# Engineering a nanobody against a DUF559 protein

The target is a DUF559 domain-containing protein from Sphingomonadales.

Target sequence: MRRDMPEPERRLWQELRGSRLGGFKFRRQVVIGNRIVDFFCPAKGLVIEVDGDTHDPEEDTKRDMAMFRDHAFTTLRFTNHQVIRNLDGVLEKLKSVLDETADRWPSGSNHHPQTPSSEEEGAF

Starting nanobody, numbered sequentially along the chain: QLQLVESGGGLVQAGGSMRLSCAASGTIRGYVVGWHRQAPGKQRELVAKINHLQKFEDDSVKGRFTISRDNTKNTVYLQMNSLKVEDTAVYYCAANGGGRRGSDYWGQGTQVTVSS

The two are predicted to dock like this:
Amino acid sequence: MRRDMPEPERRLWQELRGSRLGGFKFRRQVVIGNRIVDFFCPAKGLVIEVDGDTHDPEEDTKRDMAMFRDHAFTTLRFTNHQVIRNLDGVLEKLKSVLDETADRWPSGSNHHPQTPSSEEEGAF
Amino acid sequence: QLQLVESGGGLVQAGGSMRLSCAASGTIRGYVVGWHRQAPGKQRELVAKINHLQKFEDDSVKGRFTISRDNTKNTVYLQMNSLKVEDTAVYYCAANGGGRRGSDYWGQGTQVTVSS
């Protein structure tokens, strides 16, 4: 696990931690399969990546496809510039996606052990 | 409680085209919906899946099959082009919530037979 986050990731984390965005819990630096992803929302199976200036779009597409194929996790990517210059827009888009995404647990499934993440595939 | 009904299967000559439809009883906007197929004596295999952000088409059908969706009709399609005899199978529509392994809802299946 990294000791320090890059500034764009740190700014986004400040808004996500403590379920601050719409009550959704996020985790950071999550191991899924052979990858470490920047942020992950377990309730929605949603991966968030903040792309640096040197990322390879073709490799990103391949990785996102594999994440969807293997785990059914959806990936949403933001650039460093978007997070630094338009954090409000990033949060608005993220909230919209979270609201649209069906929960991992079907409505009325009664997942009421005291643990909200009881069916996290590949997250641990 | 999402119900899925497949249609569009039948007999087609090799090299031909066919479009399968999967009609849902409710909104599919936030769900992962996919097509699976099972040939005689073989295990069921994933062919393609789609949600509101991404799609996946298996390498064995990539470039020949295209998955798409119409949220206003709550319908997912599988356009199958350049069909081969080995594409012969029962095709099933299936759906699940985000991040779940396996599928929560299954249709009855529709037969696709590709003749040489």
């Amino acid at each position: 696990m990294r000791r320090d986050m890059p500034e764009p990731e740190r700014r986004l984390w400040q808004e996500l931690r403590g379920s601050r965005l719409g009550g959704f819990k996020f985790r950071r630096q999550v191991v899924i399969g052979n990858r470490i992803v920047d942020f992950f929302c377990p309730a929605k199976g949603l991966v968030i990546e903040v792309d640096g200036d040197t990322h390879d779009p073709e490799e990103d597409t391949k990785r996102d496809m594999a994440m969807f194929r293997d785990h059914a996790f959806t990936t949403l990517r933001f650039t460093n510039h978007q997070v630094i210059r338009n954090l409000d827009g990033v949060l608005e888009k993220l909230k919209s996606v979270l609201d649209e995404t069906a929960d991992r647990w079907p409505s009325g499934s009664n997942h009421h052990p005291q643990t909200p993440s009881s069916e996290e595939e590949g997250a641990f | 409680q999402l119900q899925l009904v497949e249609s569009g299967g039948g007999l087609v000559q090799a090299g031909g085209s066919m479009r399968l439809s999967c009609a849902a009883s409710g909104t599919i906007r936030g769900y992962v919906v996919g097509w699976h197929r099972q040939a005689p004596g073989k295990q069921r295999e994933l062919v393609a899946k789609i949600n509101h952000l991404q799609k996946f088409e298996d390498d064995s059908v990539k470039g020949r099959f295209t998955i798409s969706r119409d949220n206003t009709k709550n319908t997912v399609y599988l356009q199958m082009n350049s069909l081969k005899v080995e594409d012969t199978a029962v095709y099933y529509c299936a759906a699940n919530g985000g991040g779940r392994r396996g599928s929560d809802y299954w249709g009855q299946g529709t037969q696709v037979t590709v003749s040489s």

All structures and changes in binding described here are computed predictions, not measurements.

## Round 1: Leu53 to Asn

Swapping Leu53 to Asn in the binder's CDR2 reduces predicted binding. Leucine rests against target Thr74, and a polar amide probably replaces that nonpolar contact poorly, although the variant cannot be placed reliably. The starting design remains the parent, the sequence on which the next swap is made.

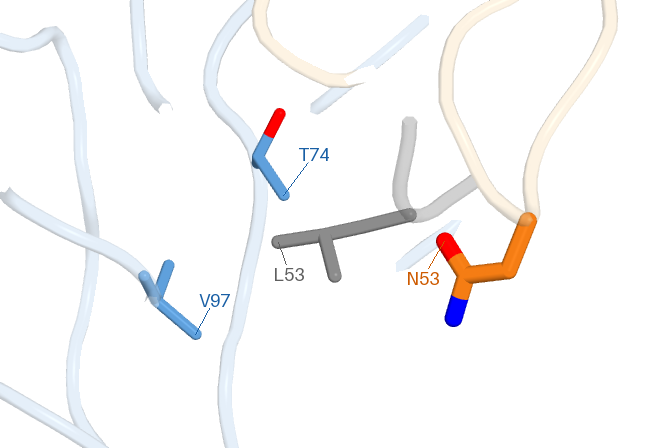
Leu53 to Asn, with the old side chain gray, the new one orange, and target Thr74 and Val97 blue. In every panel, a dashed line is a polar contact in that particular model; a bond that most other predictions lack is treated as absent in the text.

## Round 2: Positions 32, 50, 56 and 100

With Val32 to Ile, Ile50 to His, Phe56 to Trp and Arg100 to Leu, the nanobody is expected to be a much weaker binder. In the parent, the first three sit around target Phe68, while Arg100 lies against target Arg104. No dependable complex emerges to show which swap is responsible.

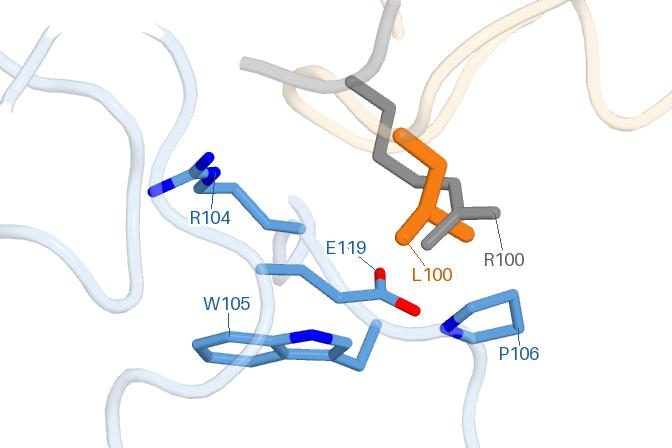
Arg100 to Leu, overlaid on the parent's pose near target Arg104, Trp105 and Pro106.

## Round 3: Positions 51, 54, 99 and 100

Combining Asn51 to Trp, Gln54 to Val, Gly99 to Gln and Arg100 to Gln greatly reduces predicted binding. The parent's Asn51 hydrogen-bonds to target Thr74, and its Gly99 backbone to target Ala72 and Arg104. Larger side chains may disrupt these close approaches, but the new geometry is uncertain.

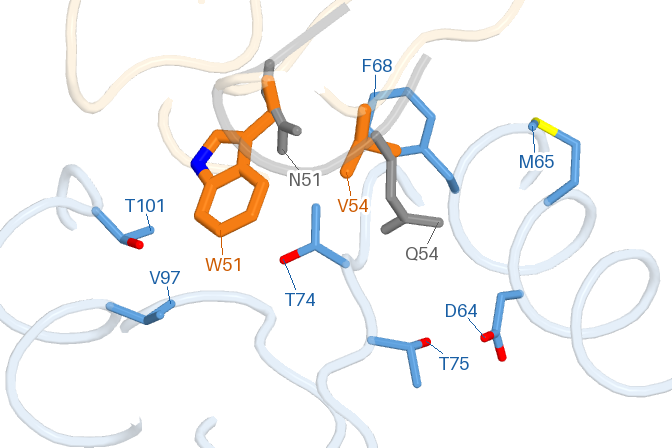
Asn51 to Trp and Gln54 to Val, with target Phe68, Thr74 and Thr75.

## Round 4: Gly98 to Ala

Gly98 to Ala, in CDR3, leaves predicted binding essentially unchanged. Glycine's backbone hydrogen bond with target Ala102 gives way to glancing contacts, including target Ala72 and Arg104. The swap is not kept.

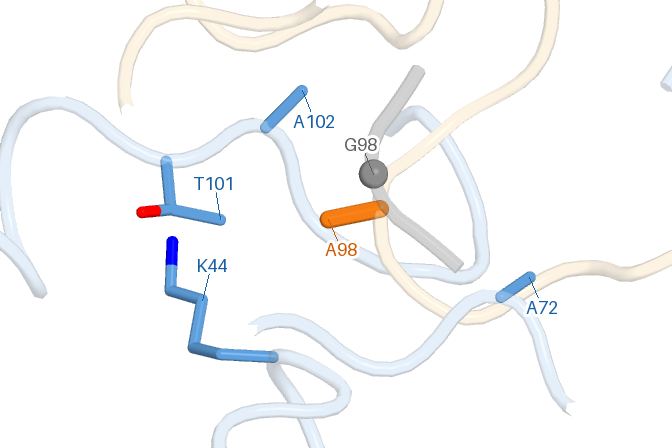
Gly98 to Ala among target Lys44, Ala72, Thr101 and Ala102.

## Round 5: Lys49 to Arg

Predicted binding is improved by Lys49 to Arg in CDR2. Both residues hydrogen-bond to the target backbone at Phe68 and Arg69, but arginine packs against target Phe68 and Ala72 rather than Phe68 and Arg69. Its broad guanidinium group may suit these backbone carbonyls better. Although binder His52 and Gln54 each give up a hydrogen bond, this variant becomes the parent.

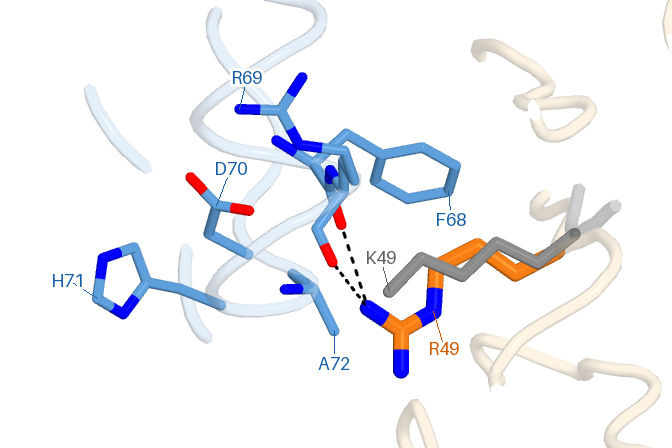
Lys49 to Arg beside target Phe68, Arg69 and Ala72.

## Round 6: Positions 29, 30, 49 and 54

Arg29 to Ile, Gly30 to Asn, Arg49 to Lys and Gln54 to Gly together sharply reduce predicted binding. They remove a salt bridge to target Glu100, undo the previous swap and delete a side chain that covers target Phe68. Without a credible pose, these costs cannot be separated.

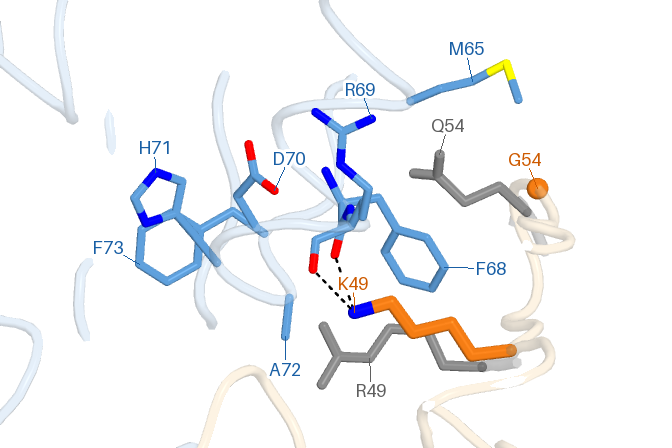
Arg49 to Lys and Gln54 to Gly, with target Met65, Phe68 and Arg69.

## Round 7: Positions 30, 31, 50 and 53

A variant carrying Gly30 to Ala, Tyr31 to Phe, Ile50 to Pro and Leu53 to Arg is expected to be a weaker binder. The nanobody shifts, and its positions 30 and 31 lose their hold on target Ala102. The new Arg53 reaches target Val97 but brings a positive charge near target Lys93. Either change could outweigh the packing gained elsewhere.

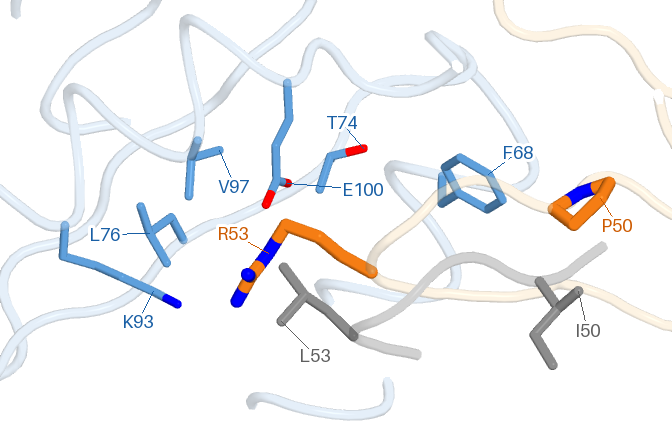
Leu53 to Arg and Ile50 to Pro, with target Phe68, Thr74, Lys93 and Val97.

## Round 8: Phe56 to Trp

After Phe56 to Trp in CDR2, predicted binding is about the same. Either ring lies against Met65, Phe68 and Arg69 on a target helix, so the larger indole seems to add little. The parent keeps phenylalanine.

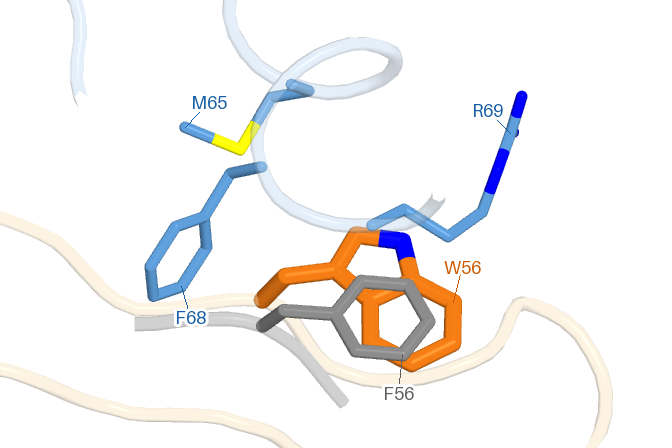
Phe56 to Trp against target Met65, Phe68 and Arg69.

## Round 9: Asn96 to Glu

Asn96 to Glu makes no appreciable difference to predicted binding. This CDR3 asparagine has no stable partner on the target, and glutamate only grazes target Ala72, suggesting a peripheral position. The parent stands.

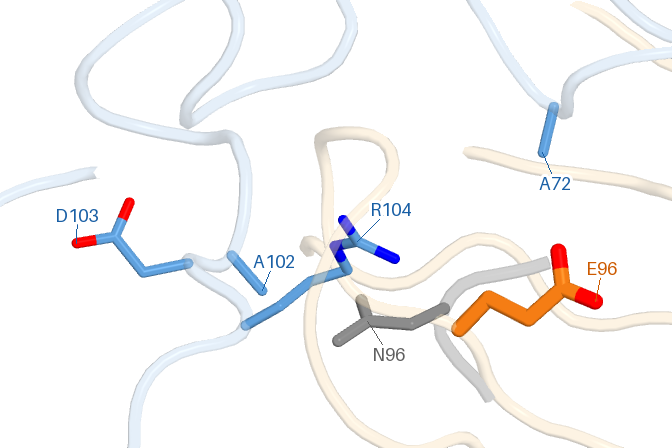
Asn96 to Glu, with target Ala72, Asp103 and Arg104.

## Round 10: Positions 30, 49, 54 and 101

Gly30 to Asn, Arg49 to Lys, Gln54 to Gly and Arg101 to Ser are expected to give a far weaker binder. Binder Asn30 preserves the backbone bond to target Ala102. However, Lys49 lacks the bond to target Arg69, Gly54 hardly reaches target Phe68, and Ser101 drops a hydrogen bond to target His71. These losses may add up.

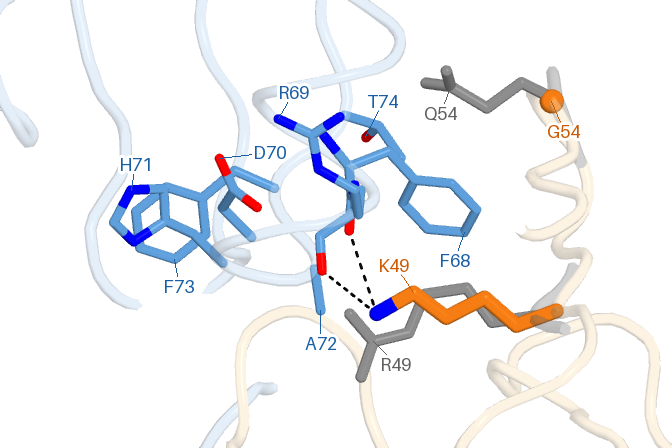
Arg49 to Lys and Gln54 to Gly near target Phe68, Arg69 and Thr74.

## Round 11: Positions 29, 32, 54 and 56

With Arg29 to Ser, Val32 to Ala, Gln54 to Val and Phe56 to Tyr, the nanobody is expected to be a stronger binder. Its Ala32 and Tyr56 maintain their predecessors' contacts, while Val54 meets target Met65 as well as Phe68. Binder Leu46 and Leu53 gain contacts with target Arg69 and Val97, respectively.

Better nonpolar packing plausibly offsets the lost salt bridge from Arg29 to target Glu100, though no single swap can be credited. Val54 also appeared in round 3, a reminder that a group's outcome need not describe each member. All four swaps carry forward.

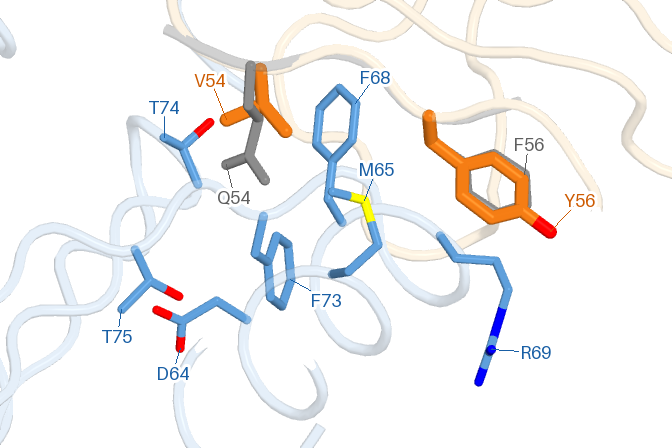
Gln54 to Val and Phe56 to Tyr beside target Met65, Phe68 and Arg69.

## Round 12: Gly98 to Tyr

Swapping Gly98 to Tyr improves predicted binding. In this parent, glycine offers a backbone hydrogen bond to target Arg104; tyrosine instead nestles against target Ala72, Phe73 and Arg104. The ring apparently fills space that alanine could not in round 4. As the pose adjusts, binder His52 regains its hydrogen bond to target Thr101, and binder Ser103 pairs backbones with target Arg104. This is the new parent.

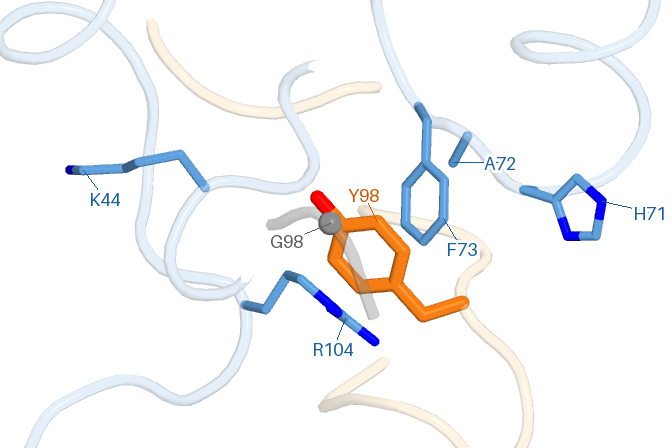
Gly98 to Tyr near target Ala72, Phe73 and Arg104, with the old binder overlaid on the new pose.

## Round 13: His52 to Ala

Predicted binding is reduced by His52 to Ala. This CDR2 histidine lies against target Glu100 and Thr101 and hydrogen-bonds to the latter, whereas alanine makes no lasting contact. The binder also shifts, separating its Leu53 from target Val97, so histidine probably helps set the orientation.

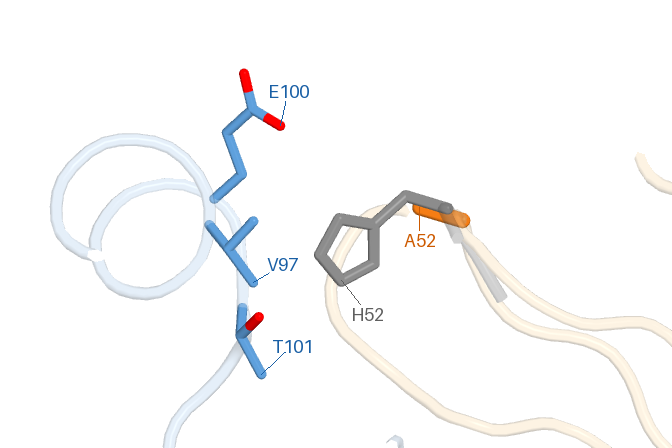
His52 to Ala, with target Val97, Glu100 and Thr101.

## Round 14: Positions 30, 49, 52 and 101

Gly30 to Asn, Arg49 to Lys, His52 to Asn and Arg101 to Ser greatly reduce predicted binding. The variant has no trustworthy pose, but single swaps have already favored Arg49 over lysine and shown a role for His52. Shortening binder Arg101 may also sacrifice its contact with target Phe124.

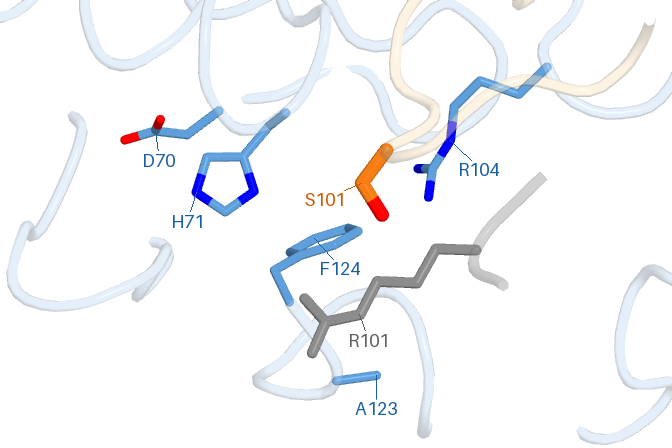
Arg101 to Ser, overlaid on the parent's pose near target His71, Arg104 and Phe124.

## Round 15: Positions 30, 49, 101 and 105

Together, Gly30 to Ile, Arg49 to Asn, Arg101 to Glu and Tyr105 to Gln are expected to make a much weaker binder. In a shifted pose, binder Ile30 retains its backbone bond and adds packing, but Asn49 no longer hydrogen-bonds to the target helix. Binder Glu101 and Gln105 disengage, and Ser103 loses its bond to target Arg104. Loosening both CDR2 and CDR3 is a likely cause.

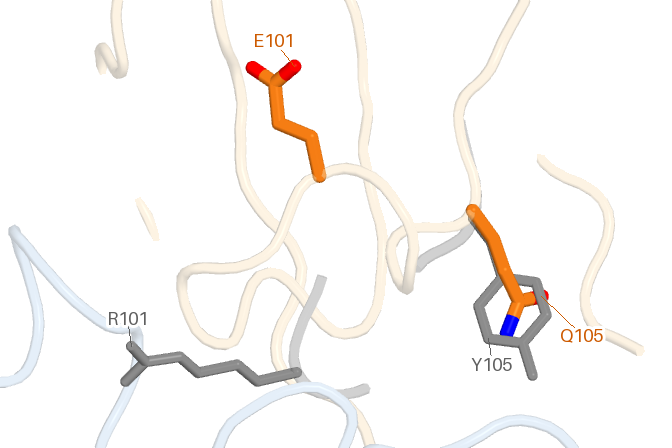
Arg101 to Glu and Tyr105 to Gln, with the old binder overlaid on the new pose.

## Round 16: Gly102 to Leu

With Gly102 to Leu, predicted binding falls steeply. Glycine only brushes target Arg104 and Trp105. Leucine finds target Ala123, but the binder moves, breaking the hydrogen bonds from its His52 to target Thr101 and its Ser103 to target Arg104. Glycine's small size or backbone freedom may be what lets CDR3 settle into place.

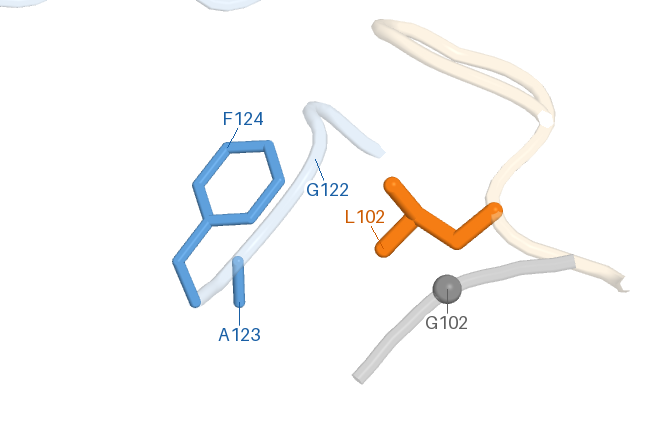
Gly102 to Leu near target Ala123 and Phe124, with the old binder overlaid on the new pose.

## Round 17: Arg49 to Gly

Arg49 to Gly is expected to yield a far weaker binder. The hydrogen bonds to the target backbone at Phe68 and Arg69 disappear, the pose changes, and binder Asn51 slips off target Phe68. This supports a role for arginine as an anchor.

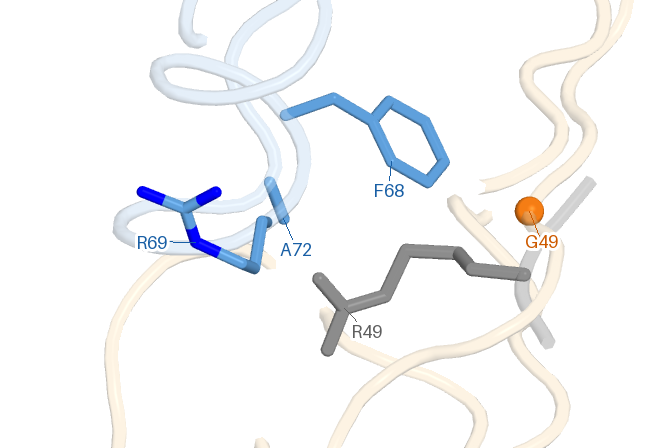
Arg49 to Gly beside target Phe68, Arg69 and Ala72.

## Round 18: Val54 to Tyr

Val54 to Tyr strongly reduces predicted binding. Valine rests on target Phe68, while tyrosine also reaches target Asp64, Thr74 and Thr75 and hydrogen-bonds to the Thr75 backbone. These added contacts do not explain the loss.

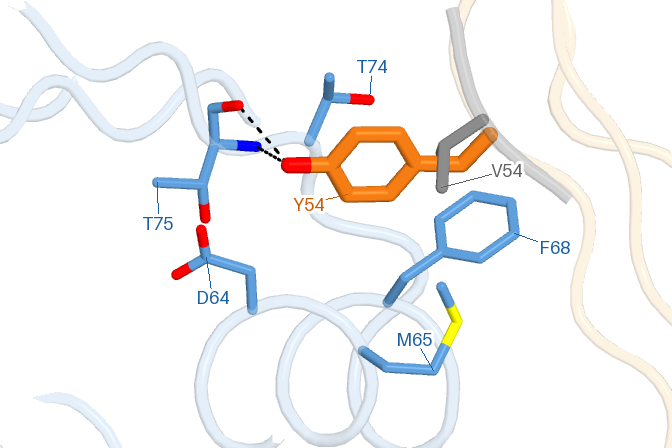
Val54 to Tyr among target Asp64, Phe68, Thr74 and Thr75.

## What the target wants from a binder

The best design comes from round 12 and is expected to be a much stronger binder than the start. It carries Arg29 to Ser, Val32 to Ala, Lys49 to Arg, Gln54 to Val, Phe56 to Tyr and Gly98 to Tyr.

Final sequence: QLQLVESGGGLVQAGGSMRLSCAASGTISGYAVGWHRQAPGKQRELVARINHLVKYEDDSVKGRFTISRDNTKNTVYLQMNSLKVEDTAVYYCAANGYGRRGSDYWGQGTQVTVSS

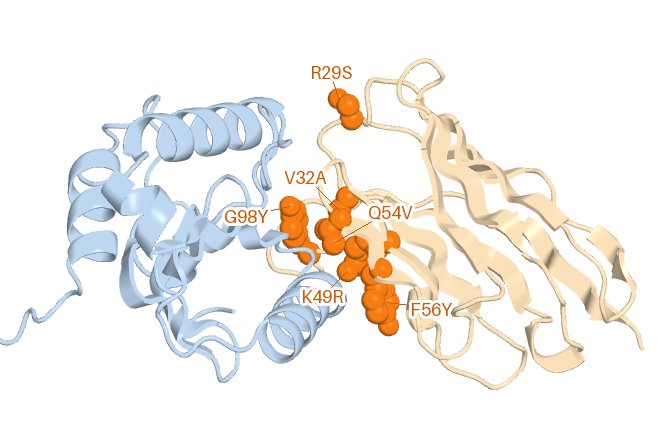
The final complex, with the target pale blue, the binder pale orange and side chains that differ from the start as orange spheres.

The predictions favor a binder that surrounds target Phe68: arginine at 49 to bond to the helix backbone, compact nonpolar residues at 32 and 54, and an aromatic ring at 56. Nearby, binder Asn51 and His52 supply hydrogen bonds to target Thr74 and Thr101, and Leu53 provides nonpolar contact with target Thr74 and Val97.

Along the target's loops, they favor an aromatic Tyr98 against target Ala72, Phe73 and Arg104, with backbone bonds from binder Gly30 to target Ala102 and from binder Arg101 and Ser103 to target Arg104. In the binder, they argue against shortening Arg49 or His52, making position 53 polar, or placing a bulky side chain at 54 or 102, even when it adds contacts.